Researcher: The target is small ribosomal subunit protein uS8 from Caldicellulosiruptor bescii.

Target sequence: MYVIDPIADMLTRIRNANNARHEIVDIPASKMKKAIAQILLEEGFIKDYEIIDDGKNGIIRIRLKYGPNKERAITGLKRISKPGRRVYAGKDELPRVLGGLGIAIISTSKGIMTDKKARKEGVGGEVLCYVW

Starting minibinder sequence: GVDELQKEISELAAEIYDEYYEKYPKIYNKASEEIEKELGGKTKFDLSLEEILAVYKDLLRRIEEYIAAAQ

Predicted starting complex, target first:
Amino acid sequence: MYVIDPIADMLTRIRNANNARHEIVDIPASKMKKAIAQILLEEGFIKDYEIIDDGKNGIIRIRLKYGPNKERAITGLKRISKPGRRVYAGKDELPRVLGGLGIAIISTSKGIMTDKKARKEGVGGEVLCYVW
Amino acid sequence: GVDELQKEISELAAEIYDEYYEKYPKIYNKASEEIEKELGGKTKFDLSLEEILAVYKDLLRRIEEYIAAAQ
């Protein structure tokens, strides 16, 4: 096992690239990481992403988003549920991130989605991370 | 400048999570829900950096008030 927490690894790579104001960050692909990238795109936190075939499991190439004054679209990311310390929330206890200006990404029986969508769908699940 | 403002926003967000979310999750969620309703569906991308900072300061203010009232 060469990565203990693949989601934490993804978030760290994004954080480091974002802080350095890189245009691109490459992340080893997985089904769950692709779903997270898709949510980041839909919620406006990244410009785009693509999947690159590297002859193995693939690479998610994320294009990071910056405003005209170099302000970062992503201000922060925090891993919540971790191997060995999982965090779950029921449908009535779904977290709200910073007054709704951020999102929580929830793994539910209906798929991986934001806290707002999970609340609309009436499902709870594992709280993967926060993004703001 | 923009860099200093974003740093202040980041530090305040981290303070809110590190000091308050894990210790006072119900209070945090109550205050956060109130602000979300007042924003009326606006996202951070509808707000200036100054407005985002003001929202985070208001969130912290409410959290501190509610903690004090609960003691």

Modeller: None of these binders has been made or tested, so every structure and outcome is a prediction.

Researcher: What does glutamate in place of the binder's Gln6, in the first helix, do?

Modeller: It is predicted to strengthen binding. Glutamine lies against the target's Glu71 and Arg72 and hydrogen-bonds to the Arg72 backbone. Glutamate keeps that bond and adds salt bridges to the target's Arg21 and Arg72, so a negative charge seems to suit this spot. The binder's Glu22 also pairs with the target's Lys78. This becomes the best design so far.

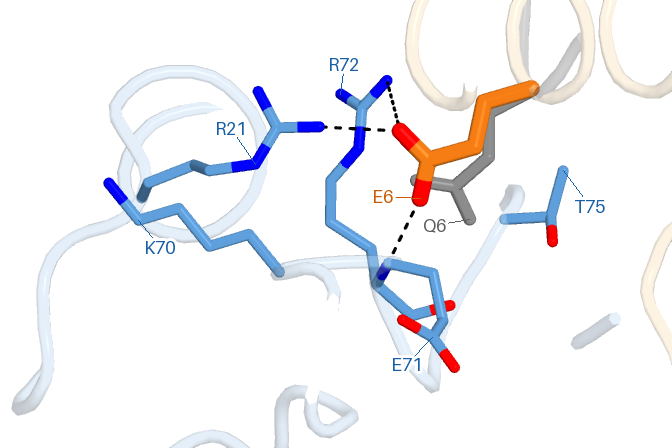
Glutamate in place of Gln6 near the target's Arg21, Glu71 and Arg72, with the old side chain gray, the new one orange and target residues blue. Here and below, any dashes link polar atoms that lie close in one sampled model; only those that persist from model to model count as bonds in the text.

Researcher: Building on that, what about phenylalanine in place of Leu47, in the binder's loop?

Modeller: The change is predicted to be harmless, with no gain either. Both hydrophobic side chains rest against the target's Leu101, and the ring finds no new partner. Leucine stays.

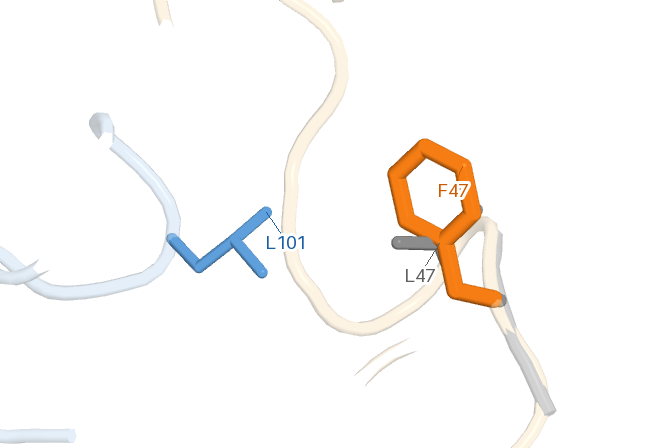
Phenylalanine in place of Leu47, beside the target's Leu101.

Researcher: And methionine in place of both the binder's Phe45, in the loop, and Tyr56, in the third helix?

Modeller: That variant is predicted to destabilize the complex severely. Position 45 still meets the target's Gly44 and Phe45 but loses Ala73, while position 56 keeps the target's Leu98 but loses Leu101. Flexible chains probably cover these surfaces less well than rings, though the blame cannot be divided.

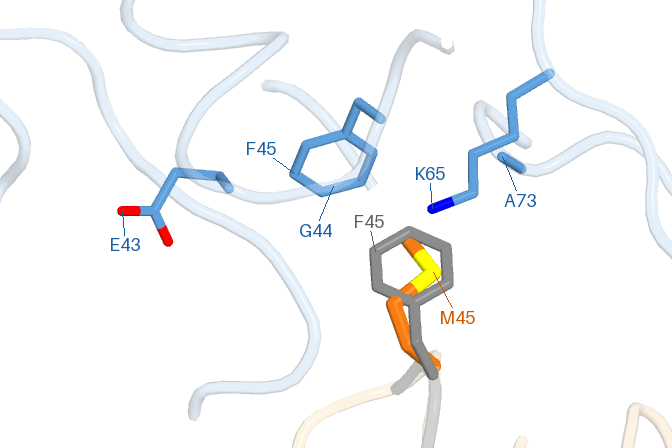
Methionine in place of the binder's Phe45, near the target's Gly44, Phe45 and Ala73.

Researcher: What about aspartate in place of Glu33, in the binder's second helix, with arginine in place of its loop residue Lys44?

Modeller: Binding is predicted to weaken greatly, although both charges are conserved. Aspartate retains the salt bridge to the target's Arg96. Like lysine, arginine touches the target's Phe45 and Leu101 and bonds to the Ala73 backbone, but it lacks the hydrogen bond to Thr75. That small difference does not fully explain the drop.

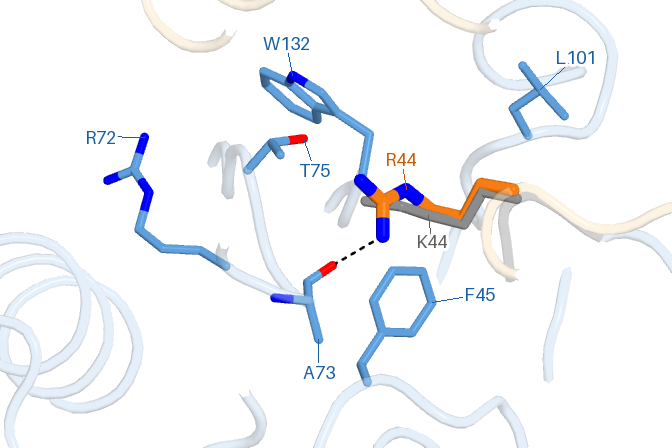
Arginine in place of Lys44, among the target's Phe45, Ala73, Thr75 and Leu101.

Researcher: Suppose the binder has leucine in place of Glu36, in the second helix, and tyrosine in place of Lys44.

Modeller: The pair is predicted to be very harmful, and no reliable bound arrangement emerges. Leucine cannot make Glu36's salt bridge to the target's Arg96, and tyrosine puts a broad ring where a slender, charged chain sat. Either could be responsible.

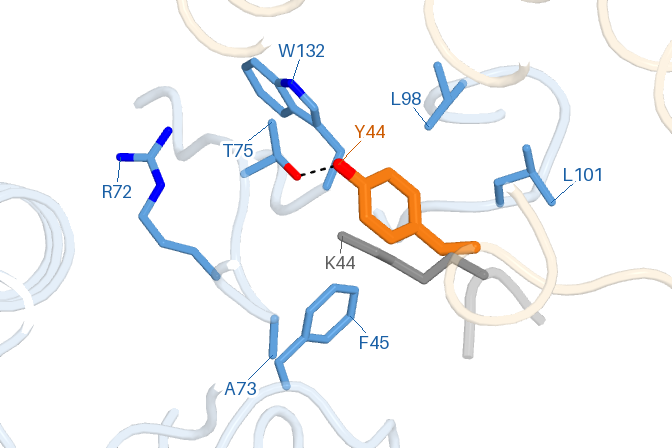
Tyrosine in place of Lys44, with the target's Phe45, Ala73, Thr75 and Leu101.

Researcher: How about valine in place of the binder's Lys44, with isoleucine in place of Leu59 in its third helix?

Modeller: Again the complex is predicted to be strongly destabilized, and its geometry is too uncertain to read. Valine lacks lysine's reach and hydrogen-bonding tip, while isoleucine reshapes a side chain that touched the target's Leu98. Their effects cannot be separated.

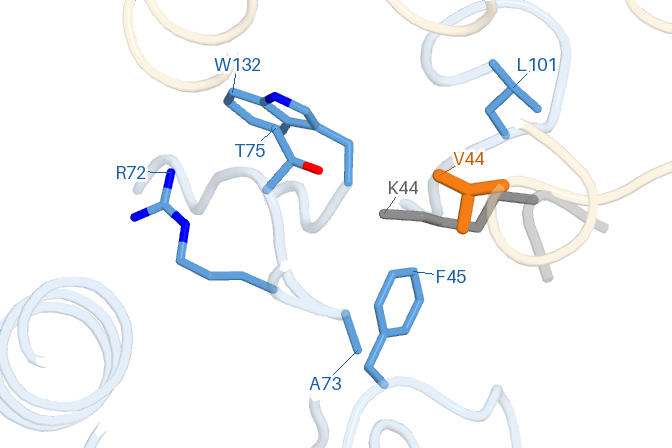
Valine in place of Lys44, with the target's Phe45, Ala73, Thr75 and Leu101.

Researcher: What happens with lysine in place of the binder's Glu36 and arginine in place of Leu49, in its third helix?

Modeller: Together they are predicted to weaken binding. Arginine keeps leucine's contact with the target's Glu71, adding a salt bridge to it and a hydrogen bond to the Arg72 backbone. Lysine, however, replaces the salt bridge to the target's Arg96 with neighbouring positive charges, and that repulsion plausibly outweighs the gain.

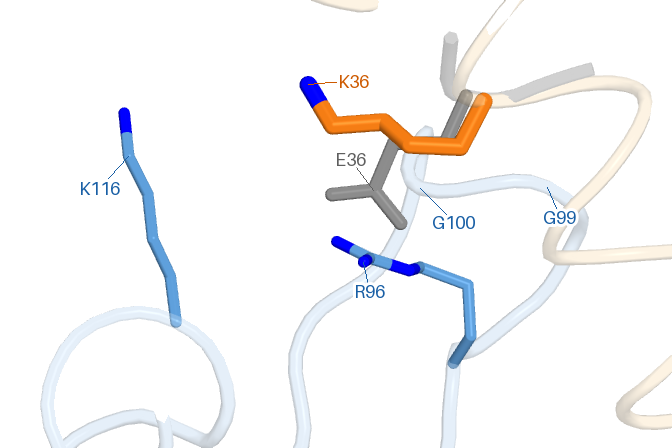
Lysine in place of Glu36, near the target's Arg96, Gly99 and Gly100.

Researcher: And aspartate in place of Gly1, at the binder's N-terminus?

Modeller: It is predicted to make no real difference. Neither residue has a lasting contact with the target, so the added charge has no partner. It is not kept.

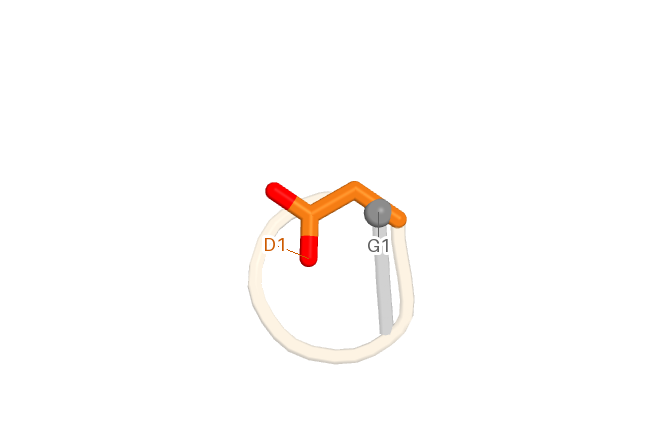
Aspartate in place of Gly1, with no target residue near enough to draw.

Researcher: What about aspartate in place of Glu22, in the binder's first helix, and phenylalanine in place of Tyr28, in its second?

Modeller: These are predicted to be harmless overall. The shorter acid loses the salt bridge to the target's Lys78. Phenylalanine, lacking a hydroxyl, gives up hydrogen bonds to the backbone of the target's Arg96 and Leu98 and only grazes them. Those bonds appear dispensable here, but with no benefit, neither substitution is adopted.

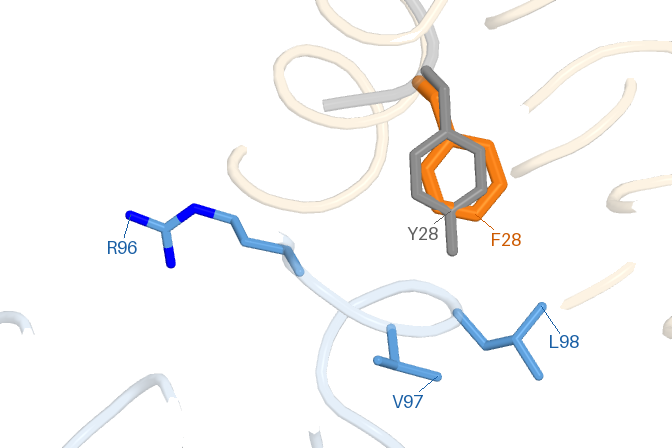
Phenylalanine in place of Tyr28, beside the target's Arg96, Val97 and Leu98.

Researcher: How does tyrosine in place of Leu39, in the binder's second helix, fare?

Modeller: It is predicted to be harmful. Leucine sits against the target's Leu101, whereas tyrosine finds no steady partner, and the binder's Lys44 loses touch with Leu101 too. The larger, more polar ring probably fits this hydrophobic cluster poorly.

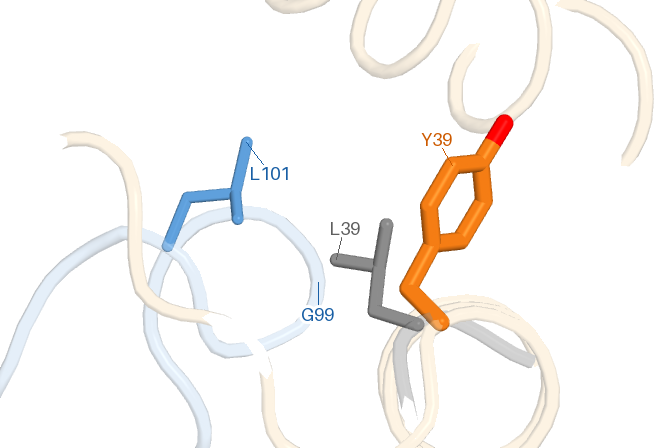
Tyrosine in place of Leu39, near the target's Gly99 and Leu101.

Researcher: What if lysine in place of Tyr21, in the binder's first helix, accompanies phenylalanine in place of Leu47?

Modeller: This combination is predicted to stabilize the complex. Lysine stays against the target's Tyr130, though without tyrosine's hydrogen bond, and phenylalanine keeps the contact with the target's Leu101. Phenylalanine alone was neutral, which points toward lysine, but the contacts do not explain the gain. Both substitutions join Glu6 in the best design so far.

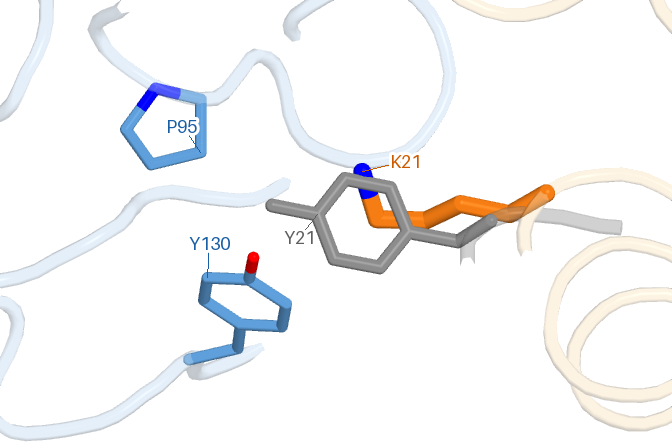
Lysine in place of Tyr21, near the target's Pro95 and Tyr130.

Researcher: From there, what about alanine in place of Val2, in the binder's first helix, and tryptophan in place of its Tyr56?

Modeller: A large weakening of binding is predicted. Valine touched the target's Asn69 and Glu71, while alanine just brushes Asn69. Tryptophan keeps the target's Leu98 but trades Leu101 for Trp132, and the binder's Ala13 and Ile16 come away from Leu98. The bulkier ring may disturb the packing, though the smaller residue at position 2 could also matter.

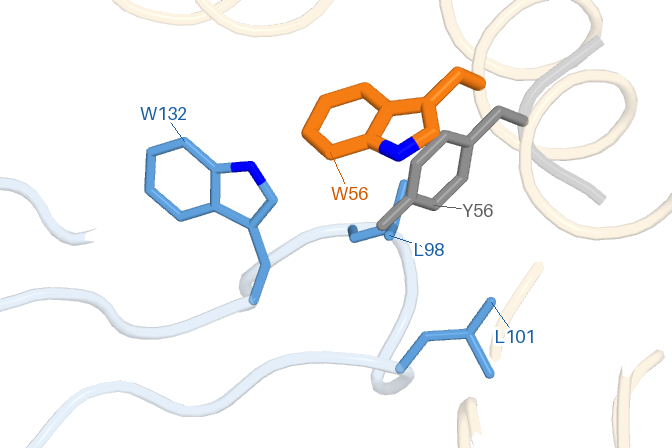
Tryptophan in place of Tyr56, among the target's Leu98, Leu101 and Trp132.

Researcher: And serine in place of the binder's Glu6, with aspartate in place of its Glu33?

Modeller: That is predicted to be very harmful. Short, neutral serine loses the salt bridges to the target's Arg21 and Arg72 and the bond to the Arg72 backbone. Aspartate still pairs with the target's Arg96, so serine is the likelier cause, although aspartate is not cleared.

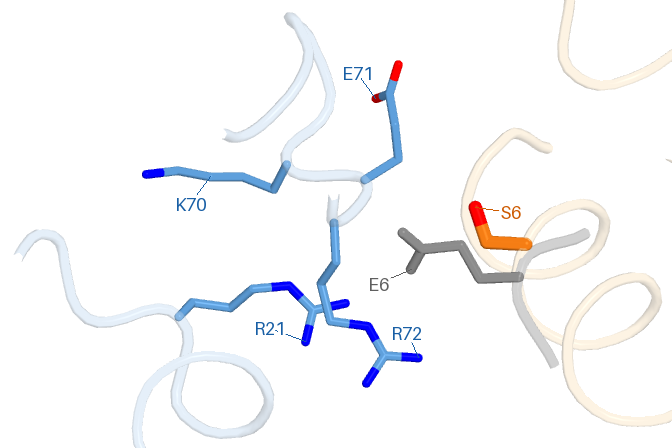
Serine in place of Glu6, near the target's Arg21, Glu71 and Arg72.

Researcher: What does valine in place of the binder's Leu59 do by itself?

Modeller: It is predicted to destabilize the complex sharply. Leucine reaches the target's Leu98, while valine only skims Leu98 and Gly99, and the binder's Glu36 loses its backbone hydrogen bond to Gly99. Since isoleucine also appeared in a poor variant, leucine's shape may matter as well as its size.

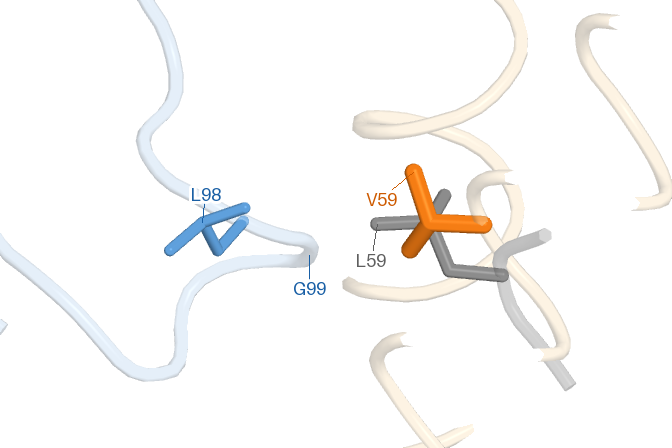
Valine in place of Leu59, beside the target's Leu98 and Gly99.

Researcher: And leucine in place of the binder's Lys44, alone?

Modeller: Binding is predicted to weaken drastically, with no trustworthy placement of the binder. Leucine is hydrophobic like lysine's stem but cannot hydrogen-bond through its side chain. Taken with the arginine, tyrosine and valine variants, this suggests the site needs a slim chain with a small charged tip.

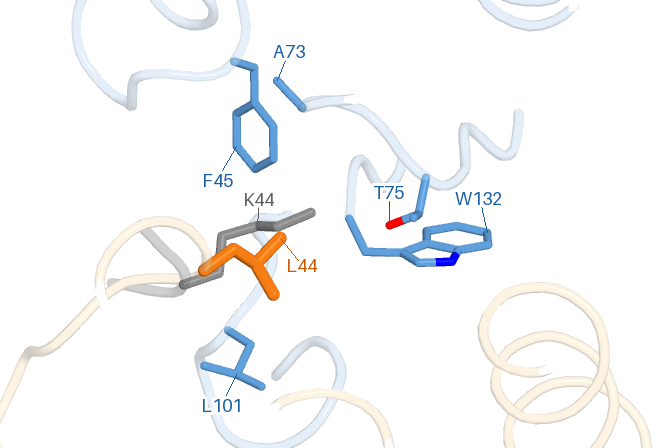
Leucine in place of Lys44, with the target's Phe45, Ala73, Thr75 and Leu101.

Researcher: What about glutamine in place of the binder's Glu6, with lysine in place of its Tyr56?

Modeller: The two are predicted to be severely harmful. Glutamine hydrogen-bonds to the target's Arg72 but forfeits the salt bridges, undoing the earlier gain. Lysine keeps the target's Leu98 but loses Leu101, and the binder's Ile16 and Tyr17 no longer pack against Leu98. A charge in this hydrophobic patch probably adds to the damage.

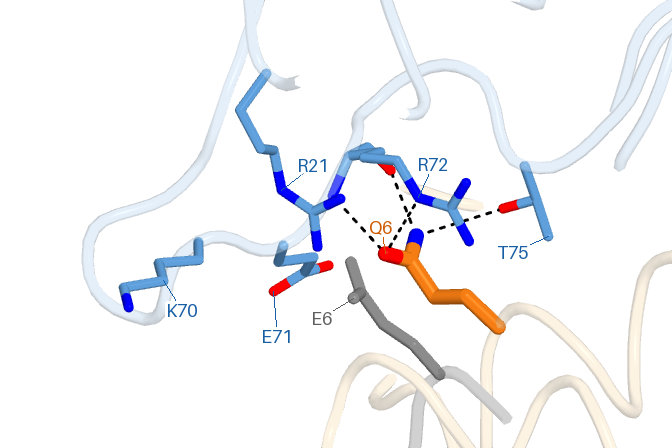
Glutamine in place of Glu6, near the target's Arg21, Glu71 and Arg72.

Researcher: How about asparagine in place of Ser10 and leucine in place of Tyr17, both in the binder's first helix?

Modeller: This variant is predicted to be helpful and is kept. Asparagine, like serine, only grazes the target's Thr75, and now brushes Trp132 too. Leucine keeps tyrosine's contact with the target's Leu98 but gives up Tyr130 and Trp132. The binder's Asp18 and Glu22 gain salt bridges to the target's Lys78, and its Lys21 bonds to the Arg96 backbone, though its Lys44 loses the bond to Thr75. Removing the ring may let the helix settle differently, but neither substitution can be credited alone.

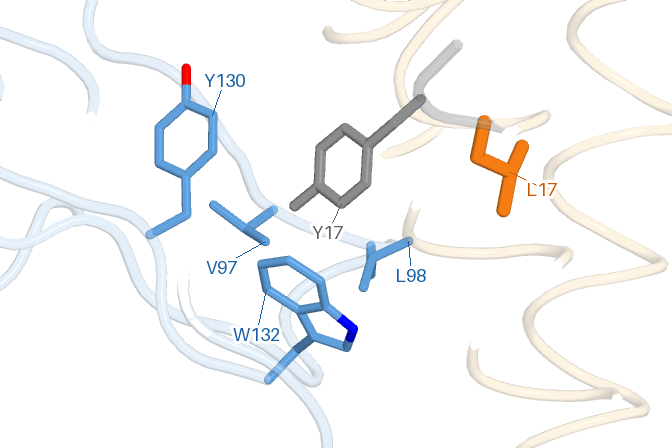
Leucine in place of Tyr17, near the target's Leu98, Tyr130 and Trp132.

Researcher: Which design is best overall?

Modeller: That last one, carrying Glu6, Asn10, Leu17, Lys21 and Phe47. It is predicted to bind far more strongly than the starting design, with a confidently modelled interface.

Final sequence: GVDELEKEINELAAEILDEYKEKYPKIYNKASEEIEKELGGKTKFDFSLEEILAVYKDLLRRIEEYIAAAQ

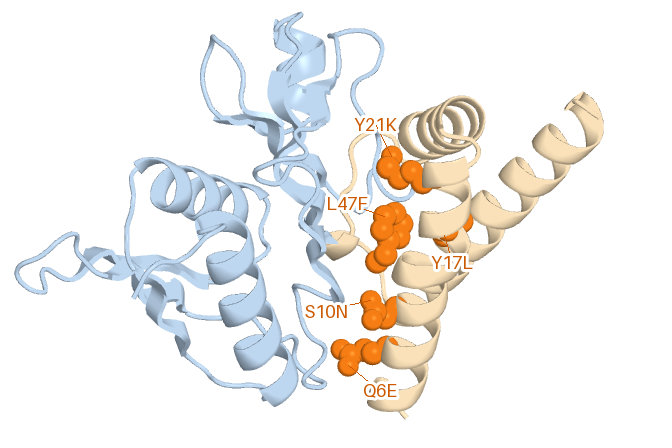
The whole final complex, with the target pale blue, the binder pale orange and side chains that differ from the start as orange spheres.

Researcher: So what does this target want from a binder?

Modeller: The predictions favor a closely fitted hydrophobic surface around the target's Leu98 and Leu101. On the binder, that means leucine at 39 and 59, tyrosine at 56, and leucine or phenylalanine at 47. Leucine at 17 also does well, alongside Asn10. The binder's loop does best with phenylalanine at 45 and lysine at 44, whose bond to the target's Ala73 backbone persists even when the one to Thr75 goes.

Around that core, the predictions favor acidic binder residues facing the target's positive charges: Glu6 toward Arg21 and Arg72, and Glu33 and Glu36 toward Arg96. Only Glu6 is supported by a substitution made alone. The binder's N-terminus, Glu22 and Tyr28 hydroxyl look more forgiving.

They argue against replacing the binder's Lys44, shortening Leu59, putting tyrosine at 39 or neutralizing Glu6. Less certainly, since those substitutions came in pairs, they also disfavor replacing its Tyr56 or bringing a positive charge up to the target's Arg96 from position 36.